# Side-chain changes in an antibody Fv modelled against mitochondrial thioredoxin

## The starting complex

The target was mitochondrial thioredoxin, a small redox protein. All structures and outcomes below were computed, and none was checked at the bench.

Target sequence: MAQRLALRRLLALGRRPLPLGPRPLASQGLPGRAFGSSAIRGSAFNVQDGGDFQERVVNSPKPVVVDFHAQWCGPCKILGPRLEKMVAKQDGKVVMAKVDIDDHTDLAIEYEVSAVPTVLAMKNGDVVDKFVGIKDEDQLEAFLKKLIGA

Starting design: VH: QVQLVQSGAEVKKPGASVKVSCKASGYTFGSALISWVRQAPGQGIEWMGWINVRSGKTNYAQKVQGRVTMTTDRSTSTAYMDLRSLRSDDTAVYYCARHEIPTVGKPPEGPSLDVWGQGTTVTVSS VL: DVVMTQSPLSLPVTLGQPASISCRSSQSFSRRNRRTRLNWFQQRPGQSPRRLIYKVSNRASGVPDRFSGSGSGTDFTLKISRVEAEDVGFYYCMQFLQGTFTFGGGTKVEIK

Here is the predicted structure of the unmutated complex.
């Protein structure tokens, strides 16, 4: 099986893990004082490839909500920011992963996503809950609290 | 009346290239993923890769990685598979097939590879 | 890589009798977050493949009810309850696995 995570092949570049290491999303002590830079280390990120999904979603120590979306999807443009806002209110207890189904068609097929928007709740690498379509803030809050407290 | 119609048979020499076309009709071309498979004489089906028509993203089988290029032309609703550096063991019938990509709202009740082209015979011989 | 193995490779059958085709995956993909979506295809002589079964046991539209699918884990079965002459041809299992469409080696069904 081909490894989507090319870290081992990148060893040919003589690298230390940190310079070409995984996503800079690691919640390091990047201060929030650079304009906008701390926001990218917040509660949400865009999945880059299958290896990124494996490490940051499947192997995540925290619950993850996975937002399957597309650029042509009008309702996705409403749900995404709303969900991201509600996730940000959870004090880091849940992380949001954003998956563009046109960039990651294999993930959409693997997780049986047939419509957008679709949100999966994942914990310990398992899908534990799911919804399709737009939800309001009260519904999203309930969805997130169930995931966090369950 | 969804159809995939492929180009005609090809005879090639080793080292040449072949480009097979797959013209779609009866649905919105950009709403589908197109897979290419092949079937050597007396053999089973071998998947070669897929292309997401909307994004142009591809995924190729390892066996043909580096020798295959899949493209589309949305103005003609046509997918293409270009296989280079042909060898005699590339002799096969080549098929295109579609998979619907997600739509907004309720998920369609859809199977993988629900519509197939008629096949294109490619013969590679010296 | 993952291999889908079918048995038997050739299945001579008598009209009106049942037939059974097995498909085995070299690794289990029935994980808690990744369900097996095992499909069965029929390829009649001179024709393109046609889907019979999807998601292990669901018949595709227009497929006779004499076809049924079952299985879980690594082991899956296609059954034809009463074989008819039009059932002659090749049968393939298929899964979407790790970003790819993986087919079994095929089973030829023919009338004795």
């Amino acid at each position: 099986m081909a490894q989507r995570l090319a870290l081992r092949r990148l060893l040919a570049l003589g690298r230390r893990p940190l310079p070409l290491g995984p996503r800079p999303l690691a919640s390091q002590g990047l201060p929030g004082r650079a304009f906008g830079s701390s926001a990218i280390r917040g509660s949400a990120f865009n999945v880059q490839d299958g290896g990124d999904f494996q490490e940051r979603v499947v192997n995540s120590p925290k619950p993850v909500v996975v937002d399957f979306h597309a650029q042509w999807c009008g309702p996705c443009k409403i749900l995404g920011p709303r969900l991201e806002k509600m996730v940000a209110k959870q004090d880091g207890k849940v992380v949001m992963a954003k998956v563009d189904i046109d960039d990651h068609t294999d993930l959409a097929i693997e997780y049986e996503v047939s419509a957008v928007p679709t949100v999966l709740a994942m914990k310990n690498g398992d899908v534990v809950d799911k919804f399709v379509g737009i939800k309001d803030e009260d519904q999203l809050e309930a969805f997130l609290k169930k995931l966090i407290g369950a | 009346q969804v159809q995939l119609v492929q180009s005609g048979a090809e005879v090639k020499k080793p080292g040449a290239s072949v480009k097979v076309s797959c013209k779609a009709s009866g649905y919105t071309f950009g709403s589908a993923l197109i897979s290419w498979v092949r079937q050597a004489p007396g053999q089973g089906i071998e998947w070669m890769g897929w292309i997401n028509v909307r994004s142009g993203k591809t995924n190729y089988a390892q066996k043909v990685q580096g020798r295959v290029t899949m493209t589309t032309d949305r103005s003609t609703s046509t997918a293409y598979m270009d296989l280079r550096s042909l060898r005699s063991d590339d002799t096969a019938v080549y098929y295109c097939a579609r998979h619907e990509i997600p739509t907004v709202g309720k998920p369609p009740e859809g199977p993988s590879l629900d519509v197939w082209g008629q096949g294109t015979t490619v013969t590679v011989s010296s | 890589d993952v291999v889908m193995t079918q048995s038997p490779l050739s299945l001579p059958v008598t009209l009106g009798q049942p037939a059974s085709i097995s498909c085995r995956s070299s690794q289990s993909f029935s994980r808690r977050n990744r369900r097996t979506r095992l499909n069965w295809f029929q390829q009649r002589p001179g024709q393109s493949p046609r889907r019979l079964i999807y998601k292990v046991s669901n018949r595709a539209s227009g497929v006779p009810d004499r076809f049924s699918g079952s299985g879980s884990g690594t082991d899956f079965t296609l059954k034809i309850s009463r074989v008819e002459a039009e059932d002659v041809g090749f049968y393939y299992c298929m899964q979407f696995l790790q970003g790819t469409f993986t087919f079994g080696g095929g089973t030829k069904v023919e009338i004795k």

Numbering is sequential along each chain. Binder residues are labelled heavy or light; all others belong to the target.

Heavy CDR-H3 lay across target W72 and the V113–V116 loop, where heavy T103 and G105 made backbone hydrogen bonds. CDR-H2 engaged target D102 and T105. Heavy H99 and light F96 rested against the target helix at I109, and light R37 formed a salt bridge with target E112. This design served as the first lead.

## The heavy-chain loops around target W72 and D102

Trial 1 combined heavy S55H, V104F and K106V. Predicted engagement fell far below that of the current lead. Heavy S55 had hydrogen-bonded to the target D102 backbone, V104 had fitted against target W72, C73 and P75, and K106 had grazed target A115. Larger rings may have crowded the first two sites, but the variant could not be placed reliably.

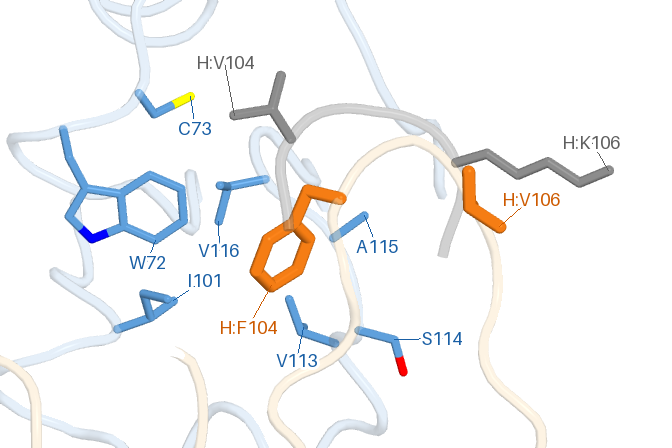
Heavy V104F and K106V on the earlier pose near target W72, C73 and A115, with old side chains gray, new ones orange and target residues blue. Here and below, any dashes link polar atoms that lie close in one sampled model; the description keeps to bonds found in a majority of the models.

Trial 2 introduced heavy R54N with light R34Y and Q98W. The variant was expected to bind less avidly than the current lead. Asparagine could not reproduce the salt bridge from heavy R54 to target D102, while the light positions had made little contact. The new pose was too uncertain to identify a cause.

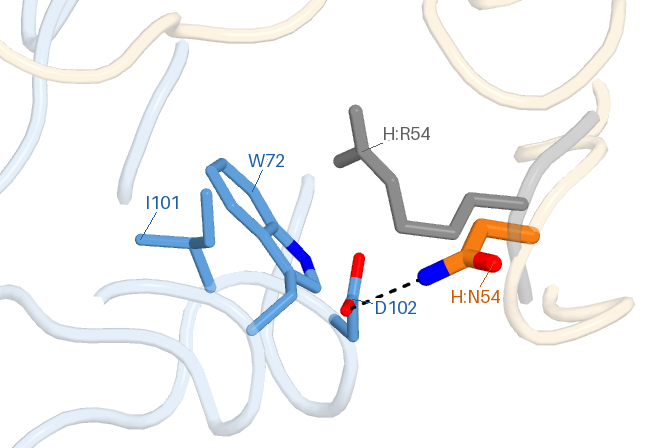
Heavy R54N beside target W72, I101 and D102.

Trial 3 paired heavy I101L with P102F. In silico, affinity rose sharply, and the variant became the current lead. The binder shifted, and heavy F102 reached target W72 while keeping the proline's contacts with target I101 and S114. Heavy L101 only brushed the target, but heavy L33 and P111 gained contact with target I109. Burying an aromatic ring plausibly outweighed the hydrogen bonds lost to target D102 and V116, although neither change was tried alone.

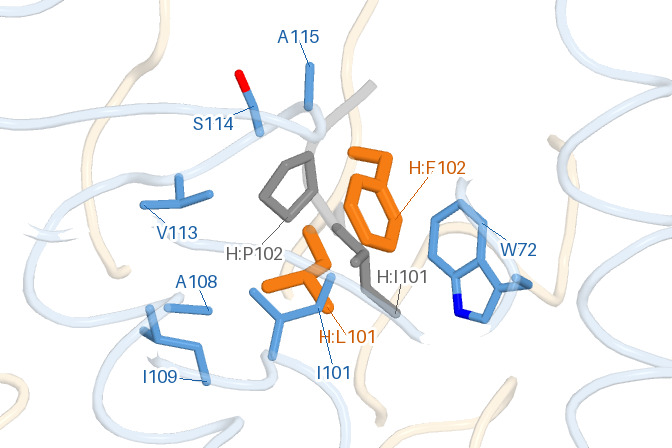
Heavy P102F and I101L near target W72, I101 and S114, with the old binder laid onto the new pose.

## The target helix around I109

Trial 4 made heavy L33R and F102W with light F96M. In the model, this looked like a large step backward. Heavy W102 kept the phenylalanine's partners and added target A108, but light M96 gave up target D106 and E110. Heavy R33 brought a charge beside hydrophobic target I109, which heavy H99 and P111 no longer reached. Poorer coverage of the helix may have contributed.

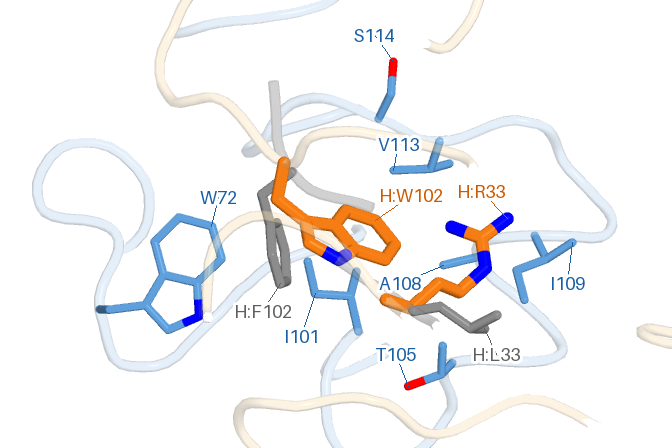
Heavy F102W and L33R near target W72, T105 and I109, with the old binder laid onto the new pose.

Trial 5 applied heavy H99A, L101I and F102I. Computed engagement was greatly reduced. Heavy A99 lost target I109, and although heavy I101 met target T105, heavy I102 retained only target S114. The smaller side chain at heavy 102 probably left target W72 and I101 poorly covered.

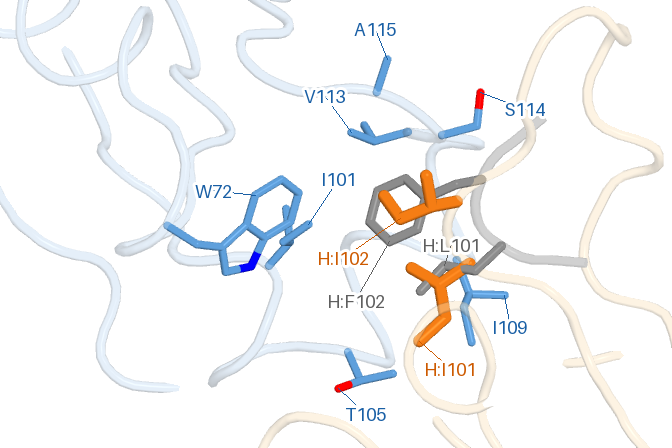
Heavy F102I and L101I near target W72, I101, T105 and S114.

Trial 6 combined heavy L33Y with light R37H and G99F. Binding was predicted to be far weaker than for the current lead. Heavy L33 had rested against target I109, while light R37 and G99 had skimmed nearby acidic residues. Added bulk may have obstructed the helix, but no dependable pose emerged.

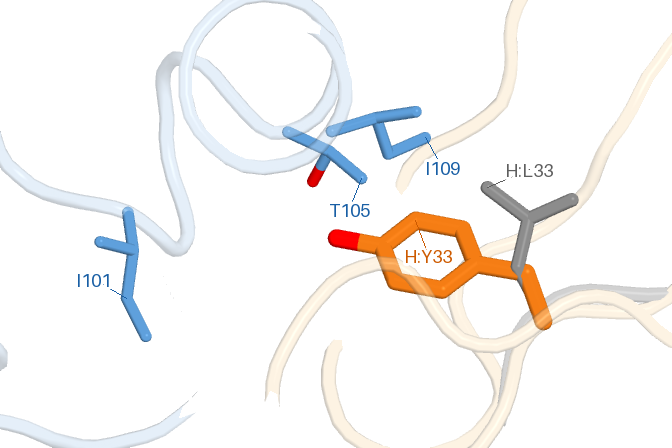
Heavy L33Y on the earlier pose near target I101, T105 and I109.

Trial 7 introduced heavy L33P and F102L with light R32G and K55R. Modelled affinity fell. Heavy L102 kept the phenylalanine's partners, light R55 preserved a salt bridge to target E112, and light G32 was peripheral. Heavy P33 lost target I109, and leucine offered less surface than phenylalanine, either of which could explain the decline.

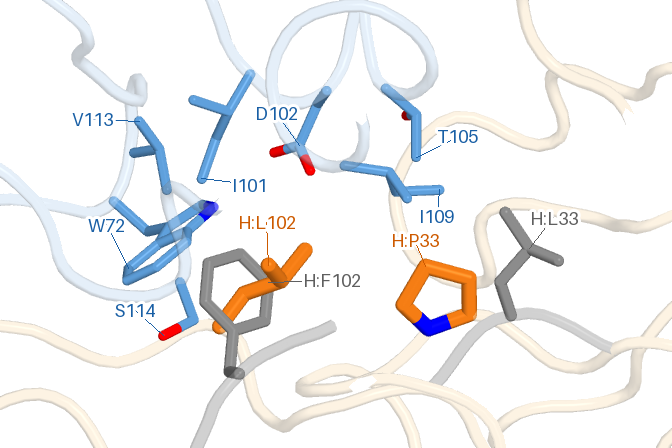
Heavy F102L and L33P near target W72, I101, T105 and I109.

## The target loop from E112 to V116

Trial 8 made heavy H99R and P108I with light R37S. The prediction marked an improvement, and the variant became the current lead. Heavy R99 stayed against target I109. Light S37 hydrogen-bonded to target E112, which the arginine had only grazed, and heavy I108 bonded to target S114 through its backbone, which can donate a hydrogen bond where proline's cannot. Heavy F102 also gained target A108 and V113, and heavy T103 regained V116, suggesting closer seating along the loop.

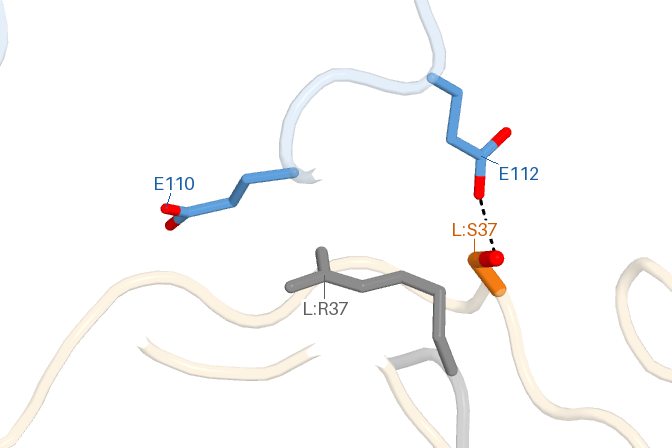
Light R37S beside target E110 and E112.

Trial 9 combined heavy P107L with light R32S and N33D. Predicted engagement dropped steeply. Heavy L107 kept target V132 but lost A115, and light S32 gave up a salt bridge to target E110. Light D33 made no lasting contact. Removing a positive charge and adding a negative one probably suited this acidic surface poorly.

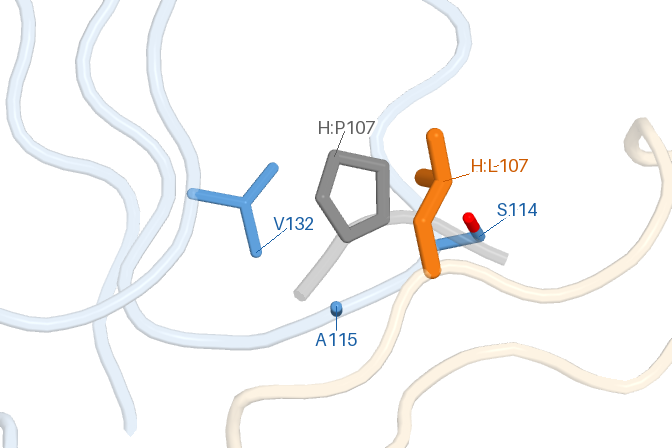
Heavy P107L near target S114, A115 and V132, with the old binder laid onto the new pose.

Trial 10 applied heavy L101N, F102Y and P107I with light R35L. The variant was expected to bind much less avidly. Heavy Y102 kept only target W72 and I101, heavy I107 traded target A115 and V132 for S114, and heavy I108 lost its hydrogen bond. Heavy N101 and light L35 made little or no contact. The added polarity may have unsettled CDR-H3 on this largely nonpolar patch.

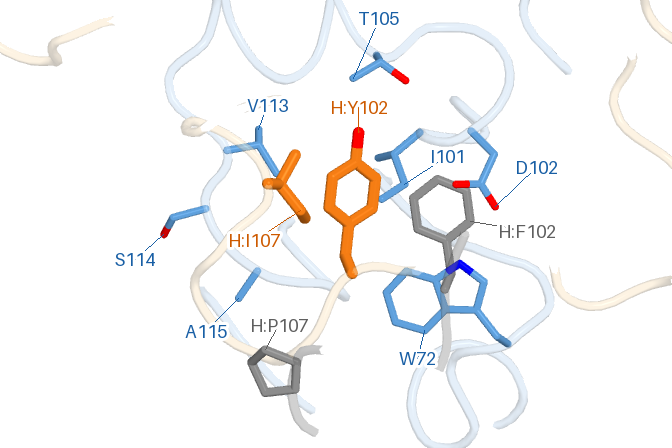
Heavy F102Y and P107I near target W72, I101 and S114, with the old binder laid onto the new pose.

## CDR-H2 and the light-chain edge

Trial 11 introduced heavy N52F, R99G and F102W with light R35F. In silico, affinity declined severely. Phenylalanine could not maintain the hydrogen bond from heavy N52 to target T105, and glycine removed a side chain from beside target I109. Without a reliable pose, the four changes could not be separated.

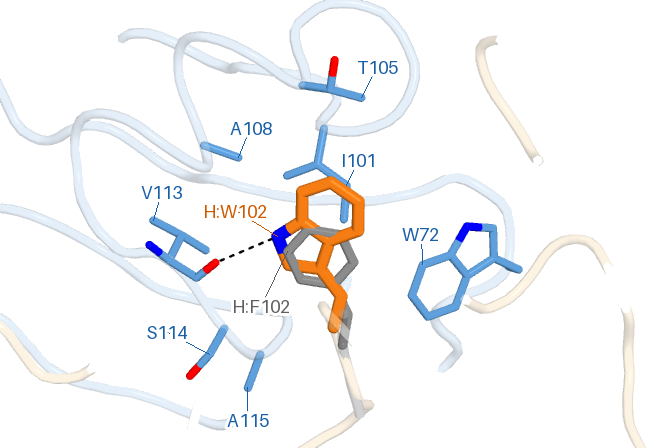
Heavy F102W near target W72, I101, A108 and V113.

Trial 12 made heavy S31K, R54A and R99F with light N33H. The model showed a step forward, and the variant became the current lead. Heavy A54 sat against target D102, whereas the arginine had leaned on W72, and heavy N52 and S55 regained hydrogen bonds to D102. Light H33 gained a backbone hydrogen bond to target E112, and heavy W50 reached target I109. Neither heavy K31 nor F99 held a steady contact. The smaller residue at heavy 54 may have let CDR-H2 settle closer.

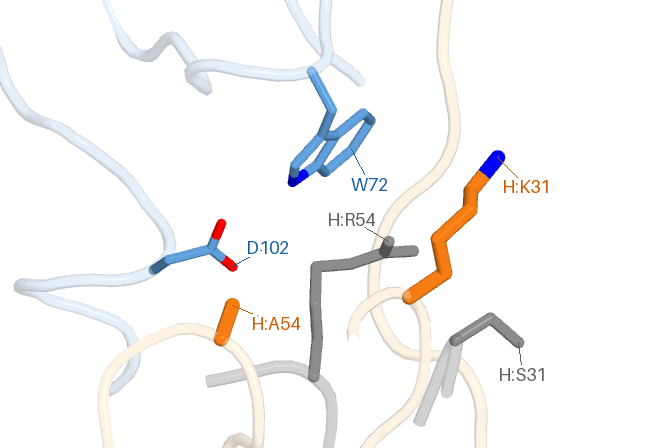
Heavy R54A and S31K, shown with target W72 and D102.

Trial 13 paired heavy N52S with light R32N. Computed engagement was far below that of the current lead. Light position 32 skimmed target E112 before and after, whereas heavy S52 lost the hydrogen bonds to target D102 and T105. Heavy K57 also slipped off target D106. Serine was probably too short to replace the asparagine amide.

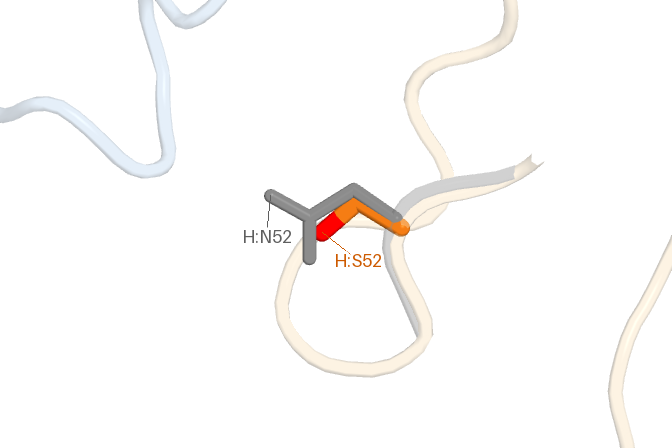
Heavy N52S, with the old binder laid onto the new pose and no target residue close enough to draw.

Trial 14 combined heavy T103H with light R32K and R35W. The variant was predicted to bind about as avidly as the current lead, which was retained. Heavy H103 kept the backbone bonds to target S114 and V116, and light K32 stayed clear of the target. Light W35 spread across target I109 and E112–S114, but heavy K57 and I108 lost interactions, perhaps cancelling the gain.

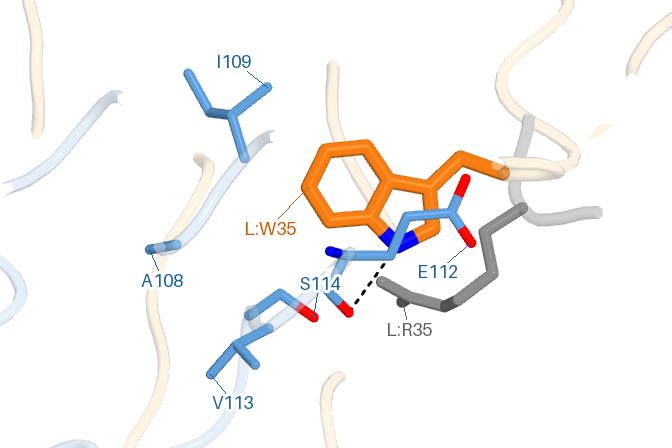
Light R35W near target I109 and E112–S114, with the old binder laid onto the new pose.

## The CDR-H3 loop and its neighbours

Trial 15 applied heavy L101M and I108L with light R34K and G99F. Modelled affinity fell sharply. The first three positions kept their contacts, and light F99 came to lie against target D106 and I109. The contacts did not explain the loss.

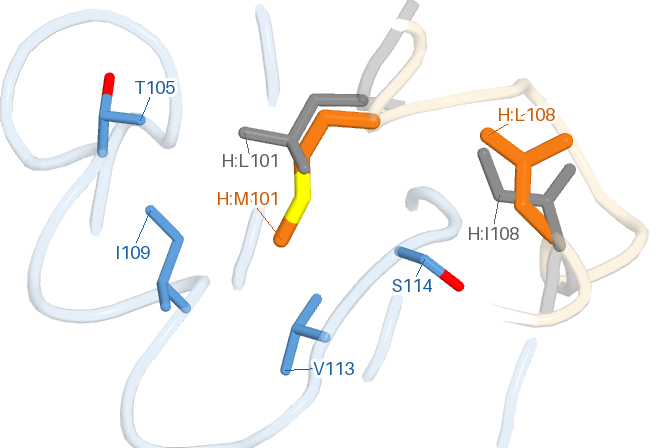
Heavy L101M and I108L near target T105, I109, V113 and S114.

Trial 16 paired heavy F102R with P107E. The prediction indicated a major setback, and the pose was uncertain. Heavy F102 had filled the site between target W72, I101, A108 and V113, and heavy P107 had covered target A115. Burying charges against these nonpolar groups was probably costly.

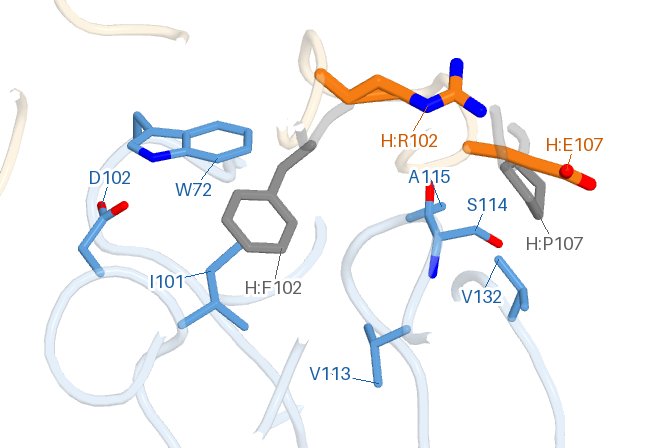
Heavy F102R and P107E near target W72, I101, V113 and A115.

## The final design

The trial 12 variant was the best overall, with a confidently modelled interface and predicted binding far stronger than at the start. It carried heavy S31K, R54A, H99F, I101L, P102F and P108I, with light N33H and R37S.

Final design: VH: QVQLVQSGAEVKKPGASVKVSCKASGYTFGKALISWVRQAPGQGIEWMGWINVASGKTNYAQKVQGRVTMTTDRSTSTAYMDLRSLRSDDTAVYYCARFELFTVGKPIEGPSLDVWGQGTTVTVSS VL: DVVMTQSPLSLPVTLGQPASISCRSSQSFSRRHRRTSLNWFQQRPGQSPRRLIYKVSNRASGVPDRFSGSGSGTDFTLKISRVEAEDVGFYYCMQFLQGTFTFGGGTKVEIK

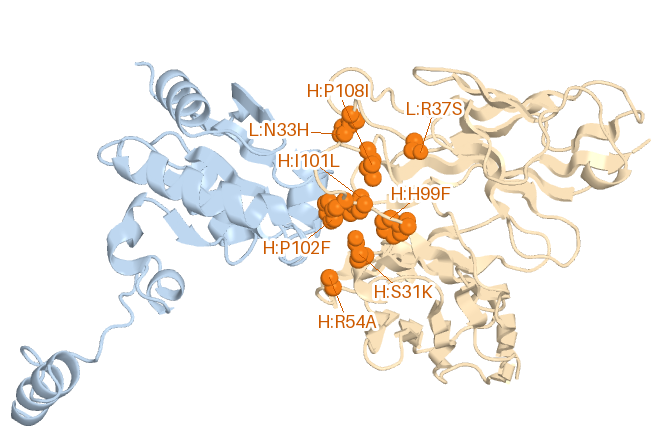
The final complex, with the target pale blue, the binder pale orange and side chains that differ from the start as orange spheres.

## What the predictions favored

The predictions favored phenylalanine at heavy 102, in the largely hydrophobic site formed by target W72, I101, A108 and V113. Every variant that replaced it fared worse, although each also carried other changes. Target I109 was covered by nonpolar side chains at heavy W50, heavy L101 and light F96, while compact heavy V104 and P107 covered target P75 and A115.

Around these contacts, the models favored asparagine at heavy 52 for target D102 and T105, small neighbours at heavy 54 and 55, and heavy K57 opposite target D106. The target E112–V116 loop was held largely through the backbones of heavy T103, G105 and I108 and light H33.

The changes to avoid, on this evidence, were charges against the nonpolar patch, loss of the heavy N52 amide, and replacement of heavy P107 or light G99. Extra contacts alone did not ensure better predicted binding.